# Designing a nanobody against coiled-coil-helix-coiled-coil-helix domain-containing protein 7

Target sequence: MSRNVQRLRDHDTNPCLAETDASRQCMDDNNYRKDMCASYFLKYKNCRKFWHAIMIQRRRDDVKPNMPTADERENILKSIGGTPY

Starting nanobody, numbered sequentially along its chain: QVQLQESGGGLVQAGGSLRLSCAASGRDLIPIDRGWYRQAPGKERELVATIIAFTKIKYADSVRGRFTIARDNAKNTVYLQMNSLNPEDTAVYYCNAYVLGLPNFDAYDYWGQGTQVTVSS

Predicted structure:
Amino acid sequence: MSRNVQRLRDHDTNPCLAETDASRQCMDDNNYRKDMCASYFLKYKNCRKFWHAIMIQRRRDDVKPNMPTADERENILKSIGGTPY
Amino acid sequence: QVQLQESGGGLVQAGGSLRLSCAASGRDLIPIDRGWYRQAPGKERELVATIIAFTKIKYADSVRGRFTIARDNAKNTVYLQMNSLNPEDTAVYYCNAYVLGLPNFDAYDYWGQGTQVTVSS
Repeated sequence: MSRNVQRLRDHDTNPCLAETDASRQCMDDNNYRKDMCASYFLKYKNCRKFWHAIMIQRRRDDVKPNMPTADERENILKSIGGTPY
Repeated sequence: QVQLQESGGGLVQAGGSLRLSCAASGRDLIPIDRGWYRQAPGKERELVATIIAFTKIKYADSVRGRFTIARDNAKNTVYLQMNSLNPEDTAVYYCNAYVLGLPNFDAYDYWGQGTQVTVSS
């Protein structure tokens, strides 16, 4: 399978969709008051940092795909005892 | 702060086996790469085996088929099983970890103090 096809698969390339949705829901529920949703923004930021670090190590060592697929990410989170963000 | 503690080194006859251990101490850390390097006198430090991003295992050609790296996440420990040792394997063995620190997810590279492995003829 070509690398272009793998990059077009949304759930395999965006590891933080759930965190994005949760942040949006919080803002909708709280009249768009940012101070009420700071913990959700932090979780999204940390989700991005975590998976970016993993992607960078995989890229340096030529592990494909560089961003782990949805299945690979589930296995990684299980191996560390749950979501760290 | 993370500290890496190697153990299991020593003197062994050619053809023998040793198992090295590297325990990582500390809480609120996620070791994403774990590995072993070695350095013989007068030589540069070289890769022996590494686990990359939790999943990919890479070995130096000189040890492939003889050495096995494994990790125990519950003990936060990585092992190097060394079989069919020969005198060219004599070196100080260092463990290495590339770690994300919680809660900020900053990345750090840590090294152990080293453990001597000596293989006699």

All structures and changes in binding described here are computed, not measured.

## 1. How does Phe105Leu compare with the starting sequence in predicted affinity?

It matches closely, so the starting sequence remains the parent. In the binder's CDR3 loop, Phe105 rests against target Asn46, Lys49, Phe50, Pro84 and Tyr85. Leucine gives up Pro84 and Tyr85 but keeps the rest, suggesting that a sizeable hydrophobic side chain can serve without being aromatic.

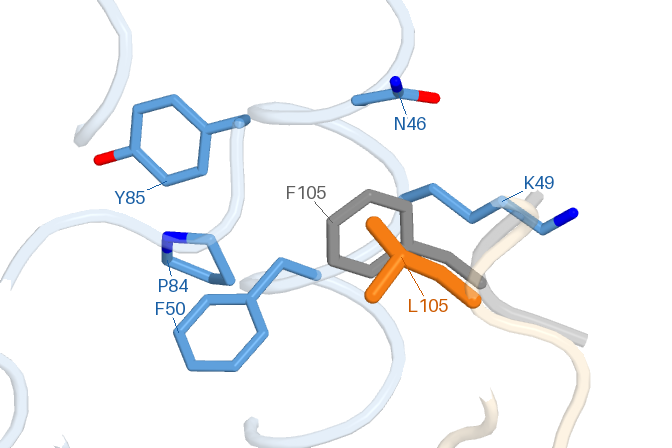
Phe105Leu near target Asn46, Lys49, Phe50, Pro84 and Tyr85, with the old side chain gray, the new one orange and target residues blue. Only one of the repeated predictions is pictured each time, with dashes for its possible hydrogen bonds; the text goes by what most predictions agree on, which may be fewer bonds.

## 2. With Leu100Tyr and Leu102Ile, is predicted binding tighter or looser?

Far looser, and both are dropped. In the parent's CDR3, Leu100 lies against target Phe50 and Ala53, while Leu102 grazes target Pro84. The variant cannot be placed reliably on the target. Tyrosine may crowd that hydrophobic patch, but this round cannot separate the replacements.

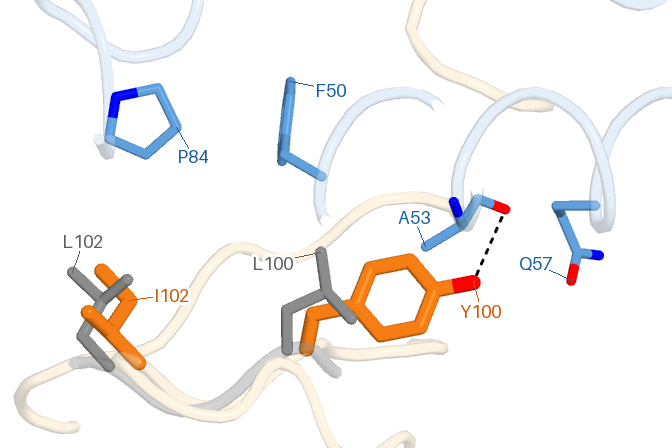
Leu100Tyr and Leu102Ile near target Phe50, Ala53, Gln57 and Pro84.

## 3. Are Lys58Phe and Leu100Met a good idea for binding?

A bad idea: predicted binding drops sharply, and the parent stays. The binder's Lys58, in CDR2, only brushes target Asp61, and phenylalanine removes its complementary charge. Methionine puts a more flexible chain where Leu100 meets target Phe50 and Ala53. With no dependable pose, either could be responsible.

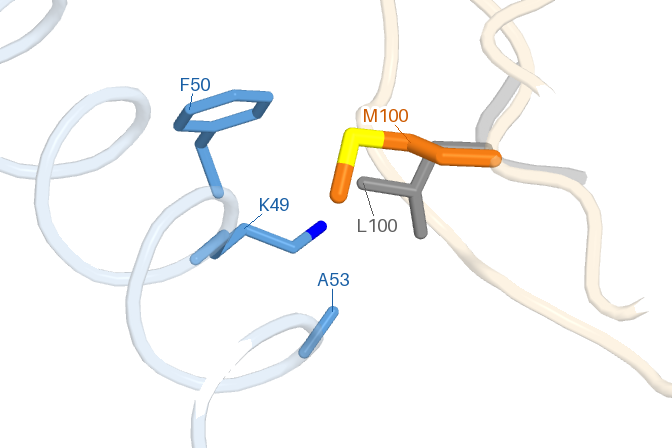
Leu100Met near target Lys49, Phe50 and Ala53.

## 4. Does Ala53Asn strengthen or weaken the modelled complex?

It strengthens it, and becomes the parent sequence. The binder's Ala53, in CDR2, leans on target Arg58. Asparagine keeps that contact and adds a hydrogen bond, a plausible benefit of a small, neutral amide. Elsewhere, binder Ile32 reaches target Gln57 and binder Tyr98 hydrogen-bonds to target Arg60, while binder Lys56 leaves target Val63.

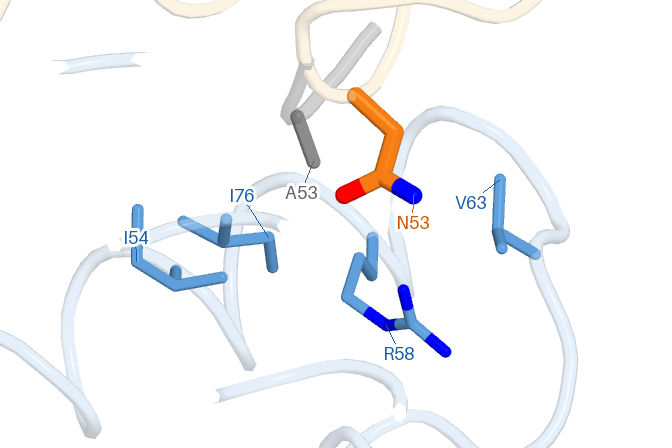
Ala53Asn near target Ile54, Arg58, Val63 and Ile76.

## 5. How does Tyr98Ile measure up to the parent sequence?

It is predicted to outperform it, and is carried forward. This CDR3 position stays against target Gln57 but loses its hydrogen bond to target Arg60. Binder Asp33 also packs less against Gln57, and binder Asn104 loses a backbone hydrogen bond to target Lys49. These losses do not explain the gain; a compact hydrophobic side chain may simply fit better.

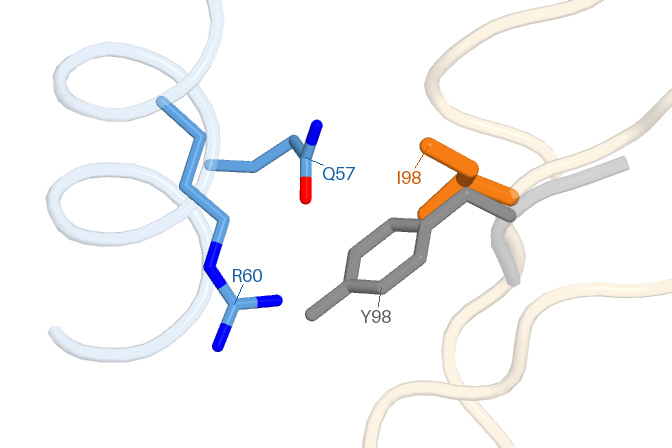
Tyr98Ile near target Gln57 and Arg60.

## 6. Do Asn53Asp and Leu100Ile make a tighter or a looser binder?

A far looser one is predicted, with no trustworthy pose, so neither is kept. Aspartate puts a charge where Asn53 meets target Arg58 and Val63, and isoleucine changes the branching against target Phe50 and Ala53. Every Leu100 replacement so far has fared badly, but always with a companion edit.

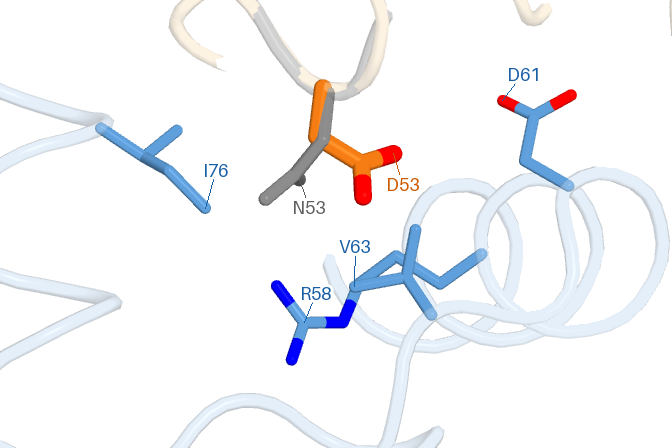
Asn53Asp, laid onto the earlier design's pose, near target Arg58, Asp61, Val63 and Ile76.

## 7. Is Asp33Asn a good or a bad idea?

Neither: predicted binding holds steady, and Asp33 stays. This CDR1 residue hydrogen-bonds to target Gln57 but sits near the like charge of target Asp61. Asparagine removes the repulsion and bonds to Asp61 instead, apparently an even trade.

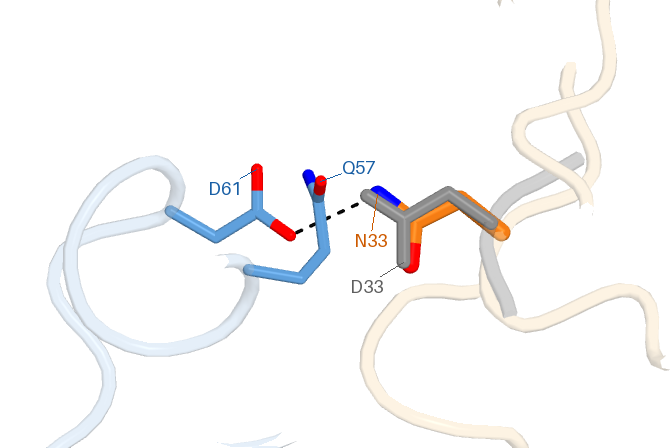
Asp33Asn near target Gln57 and Asp61.

## 8. Does Asn104Asp strengthen or weaken the complex?

It weakens it greatly in the prediction, and is discarded. An acid near target Lys49 could form a salt bridge, yet both side chains merely skim that lysine from CDR3. Farther away, binder Asp33 loses its hydrogen bond to target Gln57, and binder Asn53 loses its bond to target Arg58 and contact with Val63. The whole interface may have shifted.

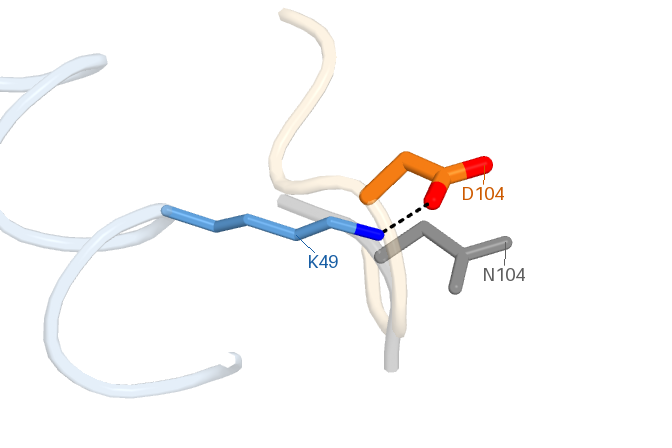
Asn104Asp near target Lys49.

## 9. How does Phe105His compare with the parent sequence?

Its predicted affinity falls short, so Phe105 stays. Histidine keeps target Asn46, Lys49 and Phe50 but loses Pro84, while binder framework residue Asn73 gains a hydrogen bond to the backbone of target Ser79. Leucine covered the same patch without penalty, so histidine's polarity is the likelier problem.

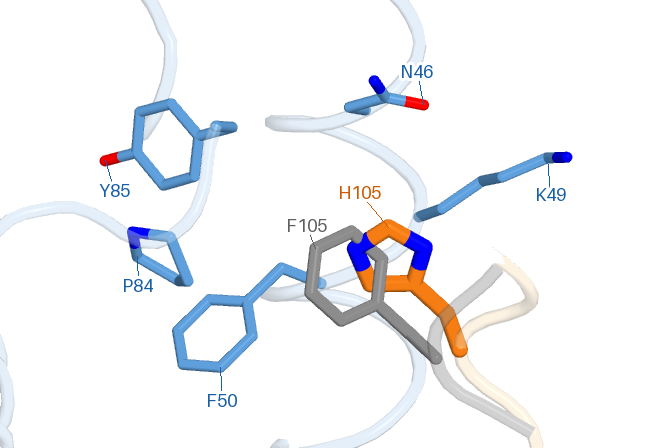
Phe105His near target Asn46, Lys49, Phe50, Pro84 and Tyr85.

## 10. With Ile98Leu and Pro103Leu, is binding tighter or looser?

Far looser, as modelled, and the parent stands. Leu98 still meets target Gln57, but position 103 loses its faint contact with target Asn46, and binder Asn53 leaves target Val63. Removing proline could loosen CDR3, although neither replacement is isolated.

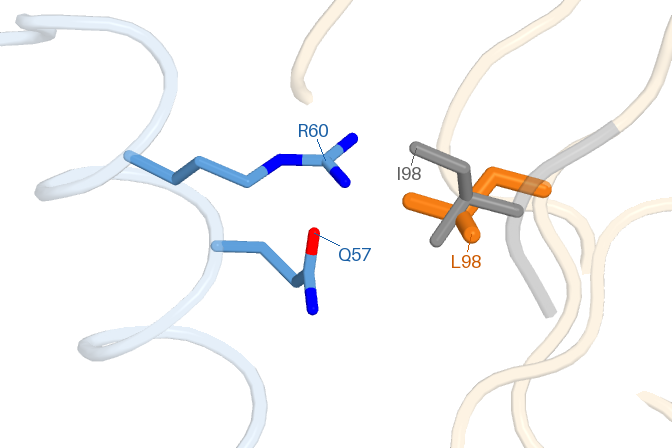
Ile98Leu near target Gln57 and Arg60.

## 11. Are Ile52Leu and Gly101Arg a good idea?

A good idea: predicted affinity rises, and both join the parent sequence. Leu52, in CDR2, lies against target Asp61 as isoleucine did, and CDR3 position 101 makes no lasting target contact either way. Binder Phe54 and Asn73 settle against target Ser79, while Phe54 leaves target Ile54 and binder Asn53 leaves target Val63. The benefit may be indirect, and neither replacement can claim it alone.

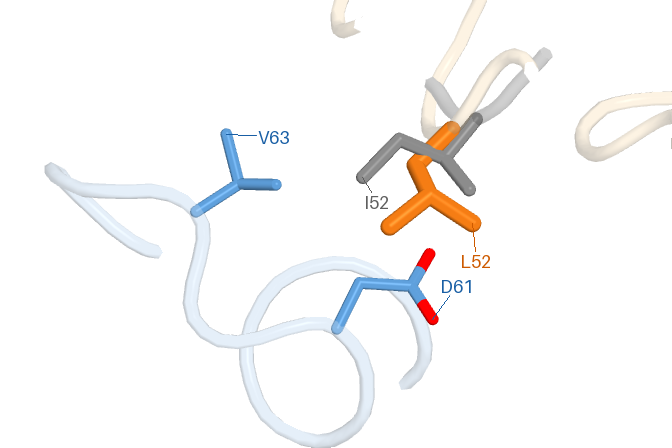
Ile52Leu near target Asp61 and Val63.

## 12. Does Ile98Arg strengthen or weaken the modelled complex?

It weakens it, so Ile98 stays. Arginine trades packing against target Gln57 for a hydrogen bond, while binder Asp33 loses its own bond to Gln57. Binder Phe54 and Asn73 leave target Ser79, with Phe54 returning to target Ile54. As with tyrosine, a long, hydrogen-bonding side chain seems less suitable than isoleucine.

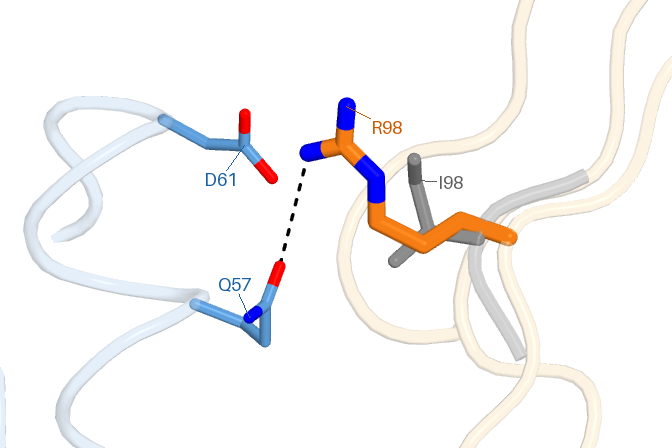
Ile98Arg near target Gln57 and Asp61.

## 13. How does Leu102Ile alone compare with the parent sequence?

Predicted affinity is about the same, and Leu102 stays. Either side chain just grazes target Pro84, though binder Phe54 loses target Ser79. This tolerance points toward Leu100Tyr as the trouble in round 2, albeit on a different parent.

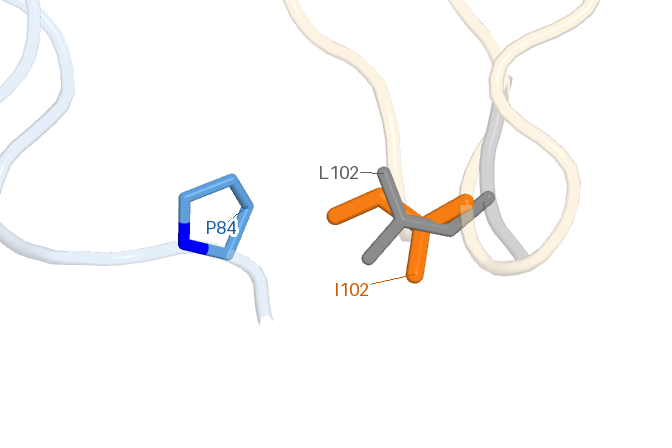
Leu102Ile near target Pro84.

## 14. Does Ile32Val make a tighter or a looser binder?

Neither, by prediction, so Ile32 remains. From CDR1, isoleucine presses on target Ile54 and Gln57, which the shorter valine hardly reaches. Binder Asp33 and Ile98 also lose their hold on Gln57, and binder Phe54 shifts from target Ser79 to Ile54. The contacts do not explain why this costs so little.

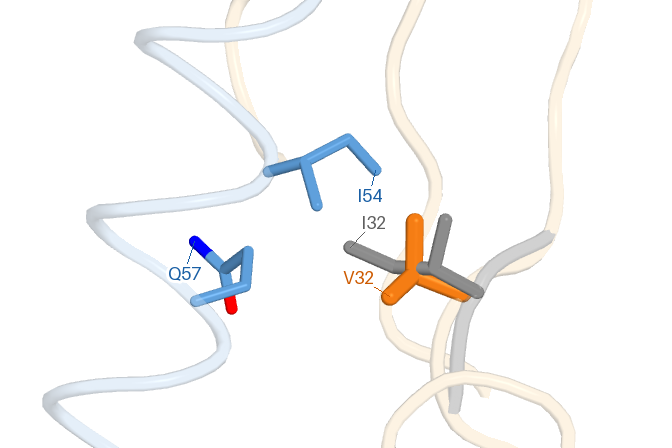
Ile32Val near target Ile54 and Gln57.

## 15. Is Phe105Val a good or a bad idea?

A bad idea: predicted binding drops, and Phe105 stays. Valine keeps target Lys49 and Phe50 but loses Asn46 and Pro84. Binder Leu102 moves against Pro84, while binder Asn104 loses a hydrogen bond it now makes to Lys49 in the parent. Valine is hydrophobic but probably too short.

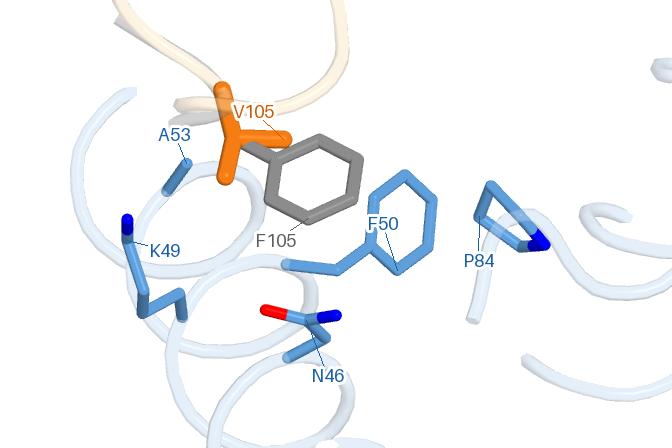
Phe105Val near target Asn46, Lys49, Phe50, Ala53 and Pro84.

## 16. Does Phe105Gln strengthen or weaken the complex?

It is predicted to weaken it, and is dropped. Glutamine makes no persistent contact with the patch phenylalanine covers. Binder Leu102 again meets target Pro84, and binder Asn104 trades its hydrogen bond to target Lys49 for packing. Length without hydrophobicity appears insufficient.

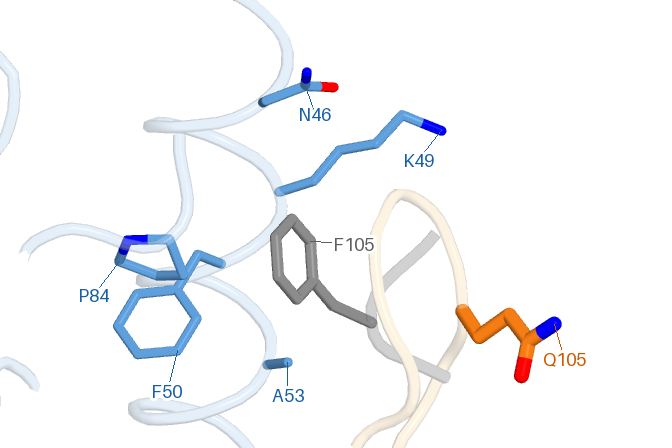
Phe105Gln near target Asn46, Lys49, Phe50, Ala53 and Pro84.

## 17. How does Asn53Glu compare with the parent sequence?

Its predicted affinity falls far short, so Asn53 stays. Glutamate keeps the contact with target Arg58 and even adds a salt bridge. Binder Lys56 regains target Val63, and binder Asn73 leaves target Ser79. These changes hardly explain the loss. Repulsion from target Asp61 or the cost of burying a charge might, and would also fit the aspartate in round 6.

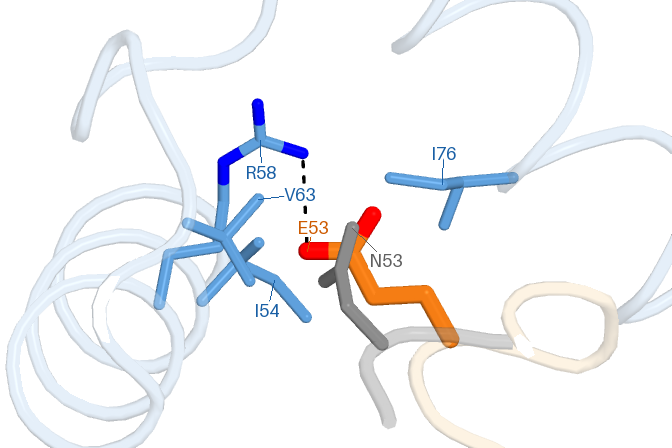
Asn53Glu near target Ile54, Arg58, Val63 and Ile76.

## 18. Does Asp33Thr make a tighter or a looser binder?

A looser one, as computed, and Asp33 stays. Threonine loses the hydrogen bond to target Gln57 and only skims target Asp61. Binder Asn53 gains a bond to Asp61, but binder Ile98 leaves Gln57, and binder Phe54 and Asn73 leave target Ser79. Position 33 seems to need a hydrogen bond of its own, which aspartate and asparagine both supply.

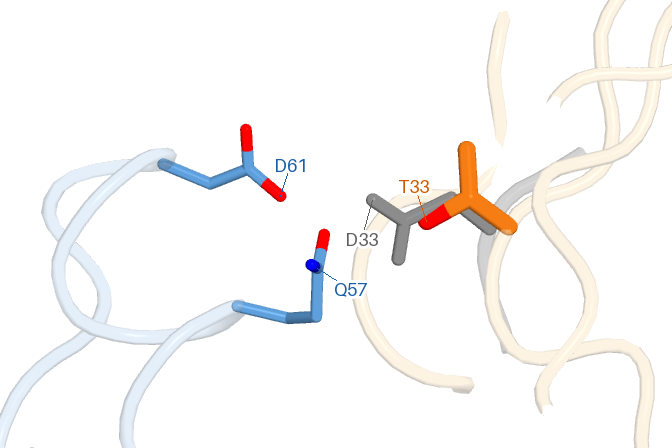
Asp33Thr near target Gln57 and Asp61.

## What this target wants from a binder

The best design comes from round 11. It carries Ile52Leu, Ala53Asn, Tyr98Ile and Gly101Arg, and is predicted to bind far better than the start, with a confidently modelled interface.

Final sequence: QVQLQESGGGLVQAGGSLRLSCAASGRDLIPIDRGWYRQAPGKERELVATILNFTKIKYADSVRGRFTIARDNAKNTVYLQMNSLNPEDTAVYYCNAIVLRLPNFDAYDYWGQGTQVTVSS

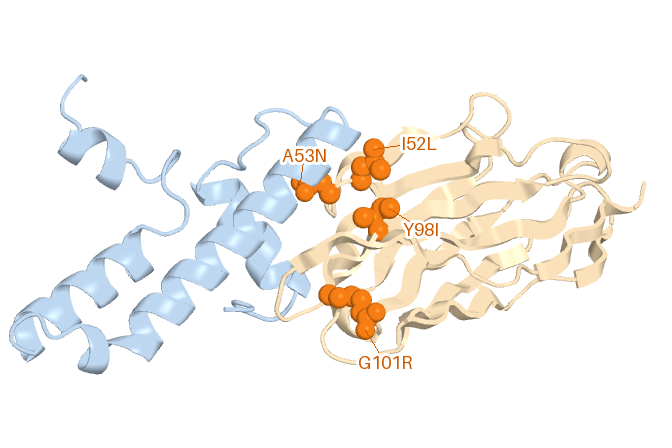
The final complex, with the target pale blue, the binder pale orange and side chains that differ from the start as orange spheres.

The predictions favor hydrophobic cover around target Phe50, supplied by binder Ile30, Leu100 and Phe105. Position 105 needs a large nonpolar side chain, phenylalanine or leucine. Leu100 looks worth preserving, though it is never replaced alone. Binder Phe54, never varied, covers target Ile76, Ser79 and Ile80.

Around target Gln57, Arg58 and Asp61, they favor isoleucine at binder position 98, neutral asparagine at 53, and hydrogen-bonding aspartate or asparagine at 33. Leu52 and Arg101 are supported only as a pair, while positions 32 and 102 tolerate the conservative replacements tried.

They disfavor small or polar side chains at 105, arginine at 98, threonine at 33, and acids at 53 or 104, even with a positive target residue close by.